Q: The target is a bacterial endosialidase, possibly a single domain of it: MATVKELLRAEEDGTLSFGDYTLASKTKLDNYEFEGDLYKVKTFSEITKLEKNGMFVYESVPGSAVENFKETEKGVSFQVSAPEDVQFTLELEPESEYEVLIDGESAGKMTTNLSGKLSVSIELNPDENASVNVVKC

The starting nanobody, numbered sequentially like the target, is: QVQLQESGGGLVQAGGSLRLSCAASGSTSGINAMGWYRQAPGKQREFVAISGGTRTKYAGSVKGRFTISRDNAKNTVYLQMNSLEPEDTAVYYCNVIKYLDQYWGQGTQVTVSA

The two are predicted to dock like this:
């Protein structure tokens, strides 16, 4: 099952999983404590969004489920599932170049904007997931 | 640390088949993708195939002849190479992506004789 029924959970490997695109209306989980930070998720068929300490981390349109989300100074790594194509947006370091890997294959290099945002469109079908790695150059 | 052990290379006649294996050991949690690259003498290393998430991708030159598969319980990726041509002669390298790090095997030689 590709969706996160708890809306947000910590995995045994120290990563986060979040999002349930099967929900018909926006559903929220606030004040999820993990490793000294407070997380908030909003998720349903039209959007999935994760915030950390009130700050943007991830958003997709339409909704998605994300597994094993890991953020370090090198970038972000996760798996993403949705019943259709999505565009997701990450917050990273401003005006910085990142290489985007989809299923281990480079999709090219992208540069974040002044606010640190980077957006990627990905083709997805039901019952599949994609591995995403966004690595600072 | 992830250690990679390739096997299955060798000498084969054109039109023949080989199956490569690559087993990952050590700290293997968080492997996102496993795949194969190759390097022929005098050329740069080139992409062959990769399995990431639930999806697979192939280089155009091998599509239809090579098949990648994974056994996630064993942290092992396979490359079934059919209808081999002399142009497939290369050292084949296993590639593993774990979170934001990449790991490479030592390579296994594949030689296809005319």
């Amino acid at each position: 099952m590709a969706t996160v029924k708890e809306l947000l959970r910590a995995e045994e490997d120290g990563t986060l999983s979040f999002g349930d695109y099967t929900l018909a209306s926006k559903t929220k989980l606030d004040n999820y404590e993990f490793e000294g930070d407070l997380y908030k998720v909003k998720t349903f068929s039209e959007i999935t969004k994760l915030e950390k300490n009130g700050m943007f981390v991830y958003e997709s349109v339409p909704g998605s489920a994300v597994e094993n989300f890991k953020e370090t100074e090198k970038g972000v790594s996760f798996q993403v599932s949705a019943p259709e194509d999505v565009q997701f947006t990450l917050e990273l370091e401003p005006e910085s170049e990142y290489e985007v890997l989809i299923d281990g294959e480079s999709a090219g290099k992208m540069t974040t904007n002044l606010s640190g945002k980077l957006s990627v469109s990905i083709e997805l079908n039901p019952d599949e997931n994609a591995s995403v790695n966004v690595v600072k150059c | 640390q992830v250690q990679l052990q390739e096997s299955g290379g060798g000498l084969v006649q054109a039109g023949g088949s080989l199956r490569l294996s690559c087993a990952a050991s050590g700290s293997t949690s968080g492997i996102n993708a496993m795949g194969w690259y190759r390097q022929a003498p005098g050329k740069q290393r080139e992409f062959v195939a990769i399995s990431g998430g639930t999806r697979t991708k192939y280089a155009g030159s091998v599509k239809g002849r090579f098949t990648i598969s994974r056994d996630n319980a064993k942290n092992t990726v396979y490359l079934q190479m059919n209808s081999l041509e002399p142009e497939d002669t290369a050292v084949y390298y296993c590639n593993v992506i774990k979170y934001l790090d990449q790991y490479w095997g030592q390579g296994t030689q594949v030689t296809v004789s005319a």

A: Every structure and outcome here is predicted; none comes from measurement.

Q: The first trial is Lys57His in the binder's CDR2, where the lysine forms a salt bridge with target Glu105. Briefly, what does it do to predicted binding?

A: Improves it. His57 instead hydrogen-bonds to target Asp103 and rests against it, perhaps a better-anchored contact than a flexible lysine offers. This becomes the parent sequence.

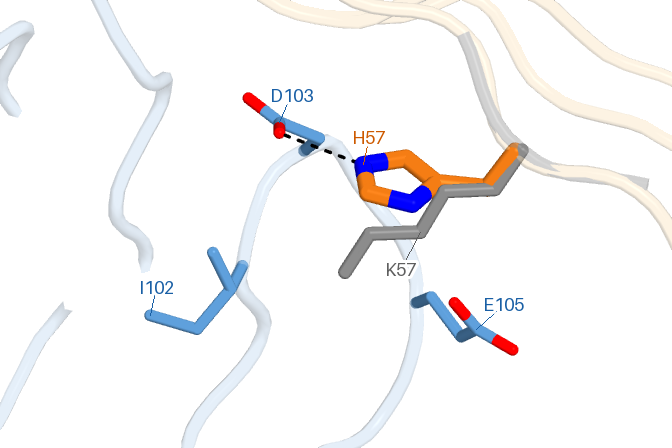
Lys57His near target Asp103 and Glu105, with the old side chain gray, the new one orange and target residues blue. Here and below, any dashes link polar atoms that lie close in one sampled model; only those that persist from model to model count as bonds in the text.

Q: Gly30 in CDR1 has no steady contact, while Tyr99 in CDR3 touches target Thr15 and Lys70 and hydrogen-bonds to Asp13 and, through its backbone, Asn133. Would Gly30His with Tyr99Phe be expected to raise or lower binding?

A: Neither, most likely, so the parent sequence stays. Phe99 meets target Lys70 and Ser77 but lacks the hydroxyl for Asp13. His30 bonds to that aspartate instead, possibly compensating.

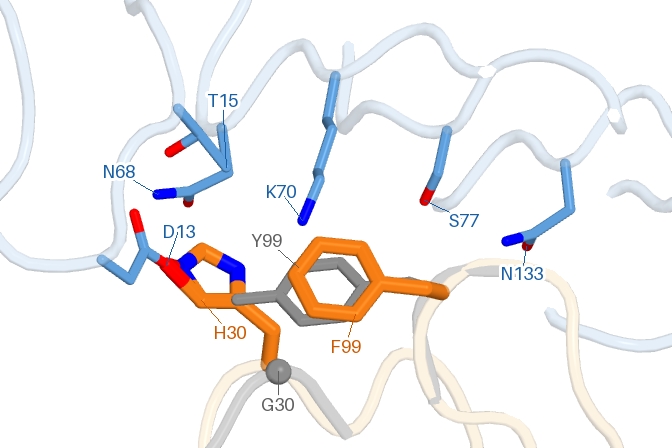
Gly30His and Tyr99Phe near target Asp13, Lys70 and Ser77.

Q: In CDR2, Ile50 touches target Gly104, Gly53 grazes the region around Asn129, and Arg55 forms salt bridges with Asp103 and Glu128. What is the net effect of Ile50Phe, Gly53Lys and Arg55Asn?

A: A large predicted loss, with no reliable binding arrangement. Lost charge pairing or added bulk could be responsible; the swaps cannot be separated.

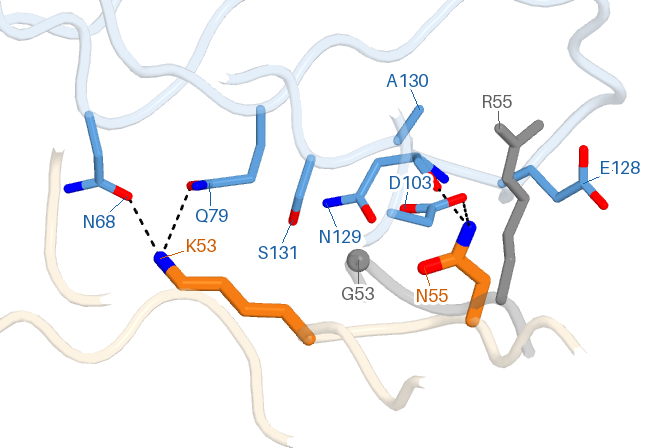
Gly53Lys and Arg55Asn near target Asp103, Glu128 and Asn129.

Q: Thr54 in CDR2 hydrogen-bonds to target Asn129 through both backbone and side chain. Is Thr54Leu an improvement?

A: No, a large predicted regression, and the binder's placement becomes uncertain. Leucine is bulkier and has no hydroxyl, so it probably cannot sustain that close polar pairing.

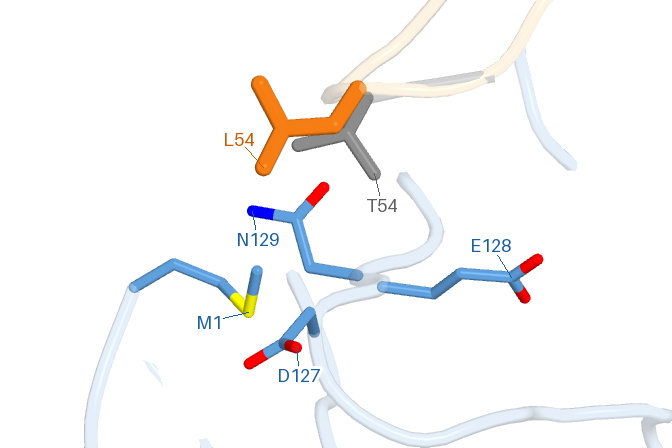
Thr54Leu beside target Glu128 and Asn129.

Q: His57 bonds to target Asp103, and Tyr99 to Asp13. Any predicted binding benefit from His57Lys with Tyr99Phe?

A: None; the pair is a predicted liability. Lys57 returns to target Glu105, while Phe99 touches Lys70, Thr72 and Ser77 without bonding to Asp13. Undoing the earlier gain at position 57 may explain the loss.

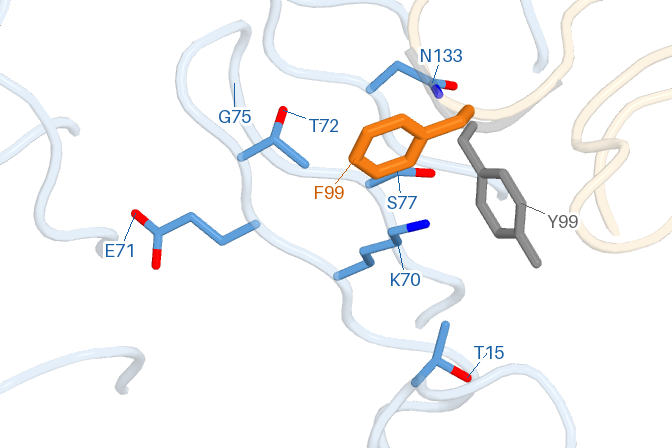
Tyr99Phe near target Lys70, Thr72 and Ser77.

Q: Asn32 in CDR1 hydrogen-bonds to target Asn133. Briefly, Asn32Leu and predicted binding?

A: Essentially no effect. Leu32 leans on target Gln79 and makes a backbone hydrogen bond to Ser131, apparently an even trade. The parent sequence keeps Asn32.

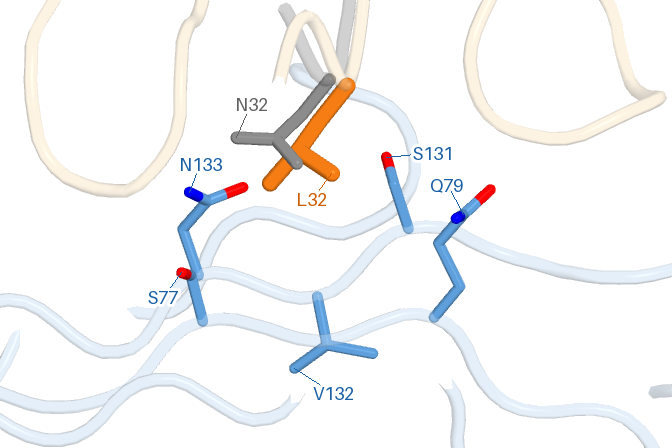
Asn32Leu near target Gln79, Ser131 and Asn133.

Q: In CDR3, Ile97 touches target Gly104, and Tyr99 reaches Asp13, Thr15 and Lys70. Would Ile97Leu with Tyr99Leu be expected to raise or lower binding?

A: Lower it, most likely. Leu97 shifts to target Leu101 and Asn133, and Leu99 keeps only its backbone bond to Asn133. The binder's Leu100 also loses target Thr72, Val76 and Ser77, suggesting that one or both swaps loosen the loop's fit.

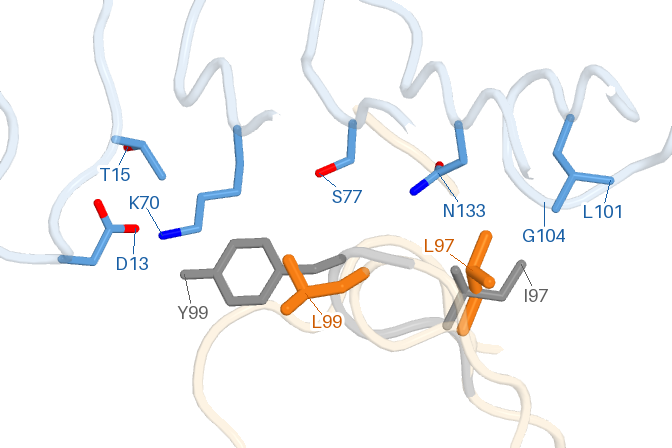
Ile97Leu and Tyr99Leu near target Lys70, Leu101 and Asn133.

Q: Asn32 bonds to target Asn133, and the side chain of Tyr99 to Asp13. What is the net effect of Asn32Leu with Tyr99His?

A: A net loss in predicted binding. Leu32 behaves as before, while His99 keeps target Lys70 and Asn133 but loses Asp13 and Thr15. Since Asn32Leu alone is neutral, the histidine's shorter reach is the likelier cause.

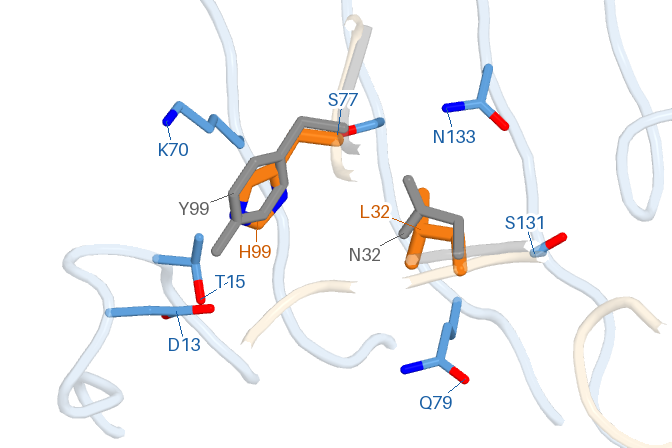
Asn32Leu and Tyr99His near target Asp13, Lys70 and Gln79.

Q: Gly52 in CDR2 just brushes target Asp103, Asn129 and Ser131. Is Gly52Tyr an improvement when paired with Asn32Leu, which again replaces the partner of target Asn133?

A: No, a large predicted regression, leaving no dependable model of the complex. With Asn32Leu tolerated alone, suspicion falls on a tyrosine ring crowding a place that glycine fits.

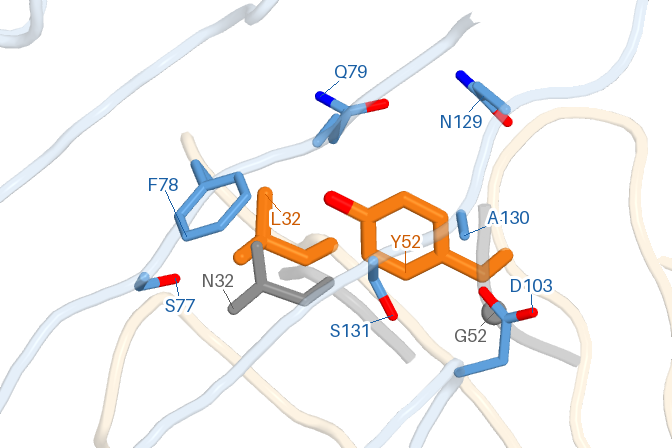
Gly52Tyr and Asn32Leu near target Asp103, Asn129 and Ser131.

Q: Leu100 in CDR3 lies against target Thr72 and the stretch from Lys74 to Ser77. Any predicted binding benefit from Leu100Tyr?

A: None; it is a major predicted liability. Tyr100 hydrogen-bonds to target Thr72 and reaches Val135, but the larger ring seems to displace its neighbors. The binder's Asp101 loses its salt bridge to Lys74, Tyr99 its bond to Asp13, and Ile97 its contact with Gly104.

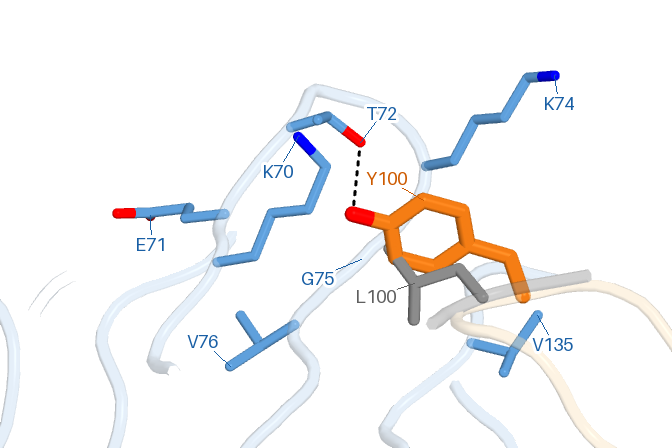
Leu100Tyr near target Thr72, Lys74 and Val135.

Q: Tyr99 bonds to target Asp13 and lies against Thr15 and Lys70. Briefly, Tyr99Arg and predicted binding?

A: Impairs it. Arg99 forms a salt bridge with target Asp13 but loses Thr15 and Lys70. The ring's packing is probably worth more than the charge pair, and nearby Lys70 may repel arginine.

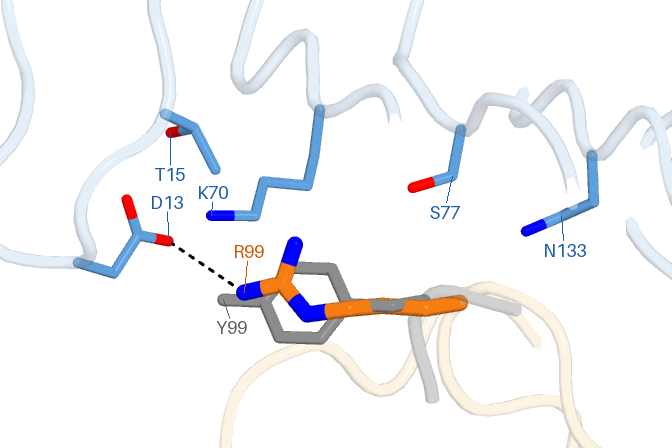
Tyr99Arg near target Asp13, Thr15 and Lys70.

Q: Ser29 and Gly30 in CDR1 have no steady contacts, and Thr54 pairs with target Asn129. Would Ser29Phe, Gly30His and Thr54Ser together be expected to raise or lower binding?

A: Raise it, most likely, making this the parent sequence. Phe29 and His30 both settle against target Asp13, the histidine adding a hydrogen bond. Ser54 preserves the Asn129 bonds, though the binder's Asn32 loses its bond to Asn133. The wider CDR1 contact may explain the gain, but no swap is isolated.

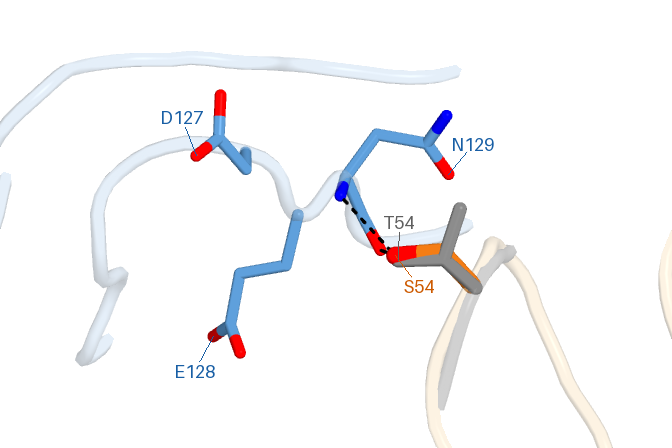
Thr54Ser beside target Glu128 and Asn129.

Q: Ile50 touches target Gly104, Tyr99 meets Asp13 and Lys70, and Leu100 covers Thr72 and Lys74 through Ser77. What is the net effect of Ile50Phe, Tyr99Asn and Leu100Ile?

A: A large predicted loss, with no trustworthy placement to inspect. Ile50Phe appears in an earlier large loss too, but losing the ring at 99 or changing the branching at 100 could equally matter.

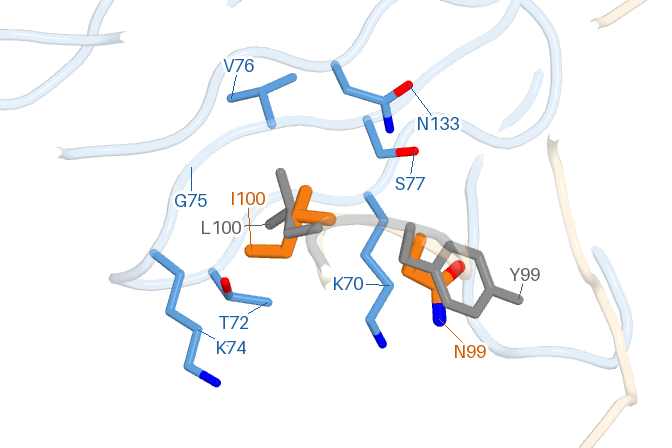
Tyr99Asn and Leu100Ile near target Lys70, Thr72 and Val76.

Q: Besides its salt bridges to target Asp103 and Glu128, Arg55 hydrogen-bonds to the backbone of Glu123. Is Arg55Tyr an improvement?

A: No, a large predicted regression, and how the binder sits becomes unclear. This acidic patch appears to need arginine's positive charge and hydrogen-bond donors, which tyrosine cannot match.

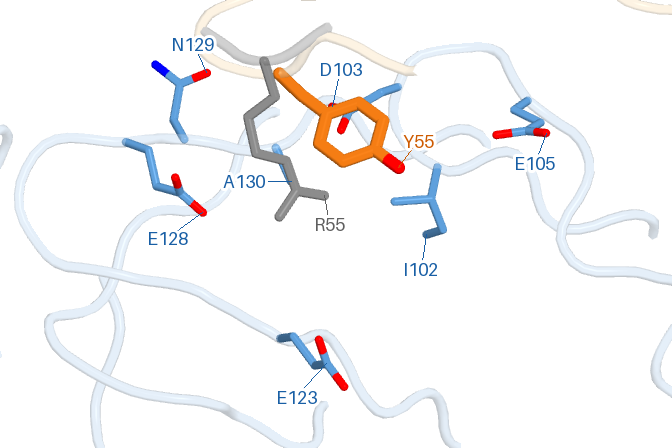
Arg55Tyr laid onto the parent sequence's pose, near target Asp103, Glu123 and Glu128.

Q: Ser54 hydrogen-bonds to target Asn129. Any predicted binding benefit from Ser54Gly?

A: None; it is a major predicted liability. Gly54 only skims target Asn129, and even the backbone bonds disappear. Given that threonine and serine are tolerated while leucine and glycine fare poorly, a small hydroxyl side chain probably holds this pairing together.

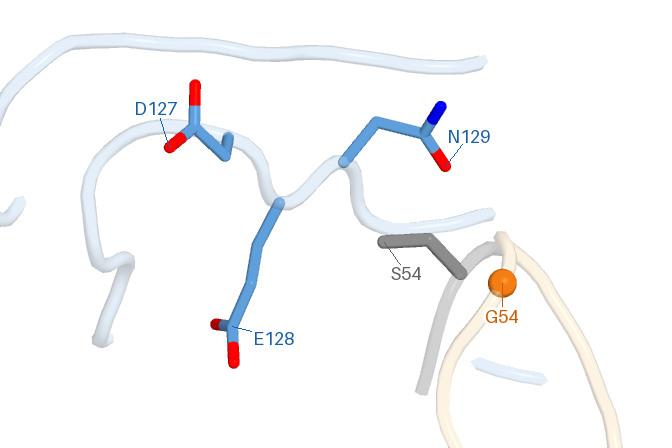
Ser54Gly beside target Glu128 and Asn129.

Q: In CDR3, Lys98 has no steady contact, while Tyr99 bonds to target Asp13 and Asn133 and touches Lys70. Briefly, Lys98Asn with Tyr99Phe and predicted binding?

A: Improves it, so both swaps are kept. Asn98 makes no steady contact either. Phe99 retains the backbone bond to target Asn133 and lies against Lys70, Thr72 and Ser77, while the binder's Phe29 gains Thr15 and Lys70. With His30 already bonding to target Asp13, the tyrosine hydroxyl may be dispensable, though an indirect effect of Asn98 is also possible.

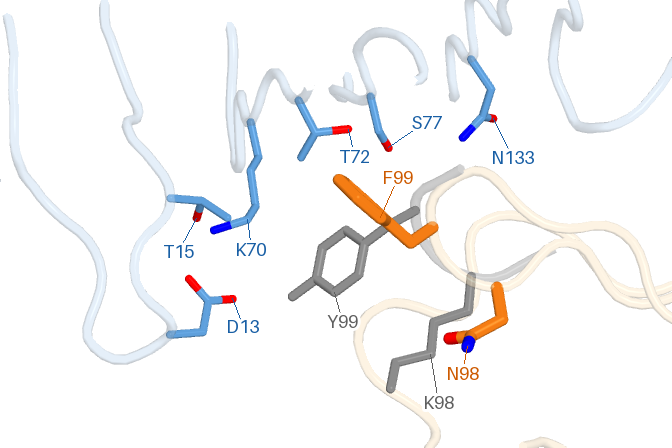
Lys98Asn and Tyr99Phe near target Lys70, Thr72 and Ser77.

Q: Which design is best overall?

A: That last one, predicted to bind far better than the start, with a confidently modelled interface. It carries Ser29Phe, Gly30His, Thr54Ser, Lys57His, Lys98Asn and Tyr99Phe: QVQLQESGGGLVQAGGSLRLSCAASGSTFHINAMGWYRQAPGKQREFVAISGGSRTHYAGSVKGRFTISRDNAKNTVYLQMNSLEPEDTAVYYCNVINFLDQYWGQGTQVTVSA

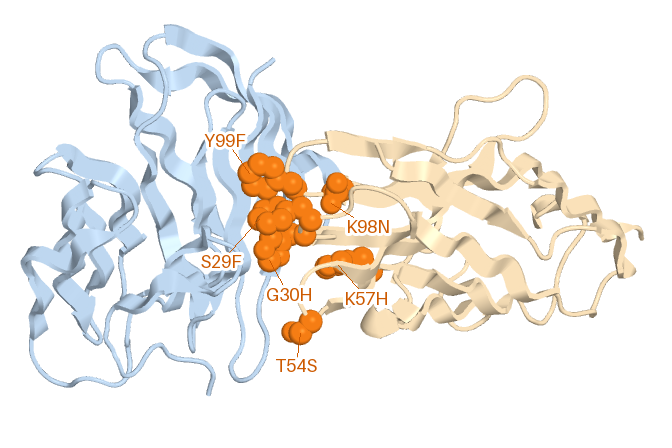
The final complex, with the target pale blue, the binder pale orange and side chains differing from the start as orange spheres.

Q: What does this target want from a binder?

A: In CDR2, the predictions favor arginine at 55 for the target's acidic Asp103 and Glu128, histidine at 57 for Asp103, and serine or threonine at 54 for Asn129.

In CDR3, they favor phenylalanine or tyrosine at 99 against target Lys70, with a backbone bond to Asn133, and leucine at 100 against Lys74 through Val76. The binder's Asp101 adds a salt bridge to Lys74, though it is never varied.

In CDR1, Phe29 and His30 extend the interface around target Asp13, with their benefit seen only in combination. Position 32 accepts asparagine or leucine.

The predictions disfavor tyrosine at 55 or 100, leucine or glycine at 54, and arginine at 99. Less certainly, because those swaps come in groups, they also argue against smaller side chains at 99 and added bulk at 50, 52 or 53.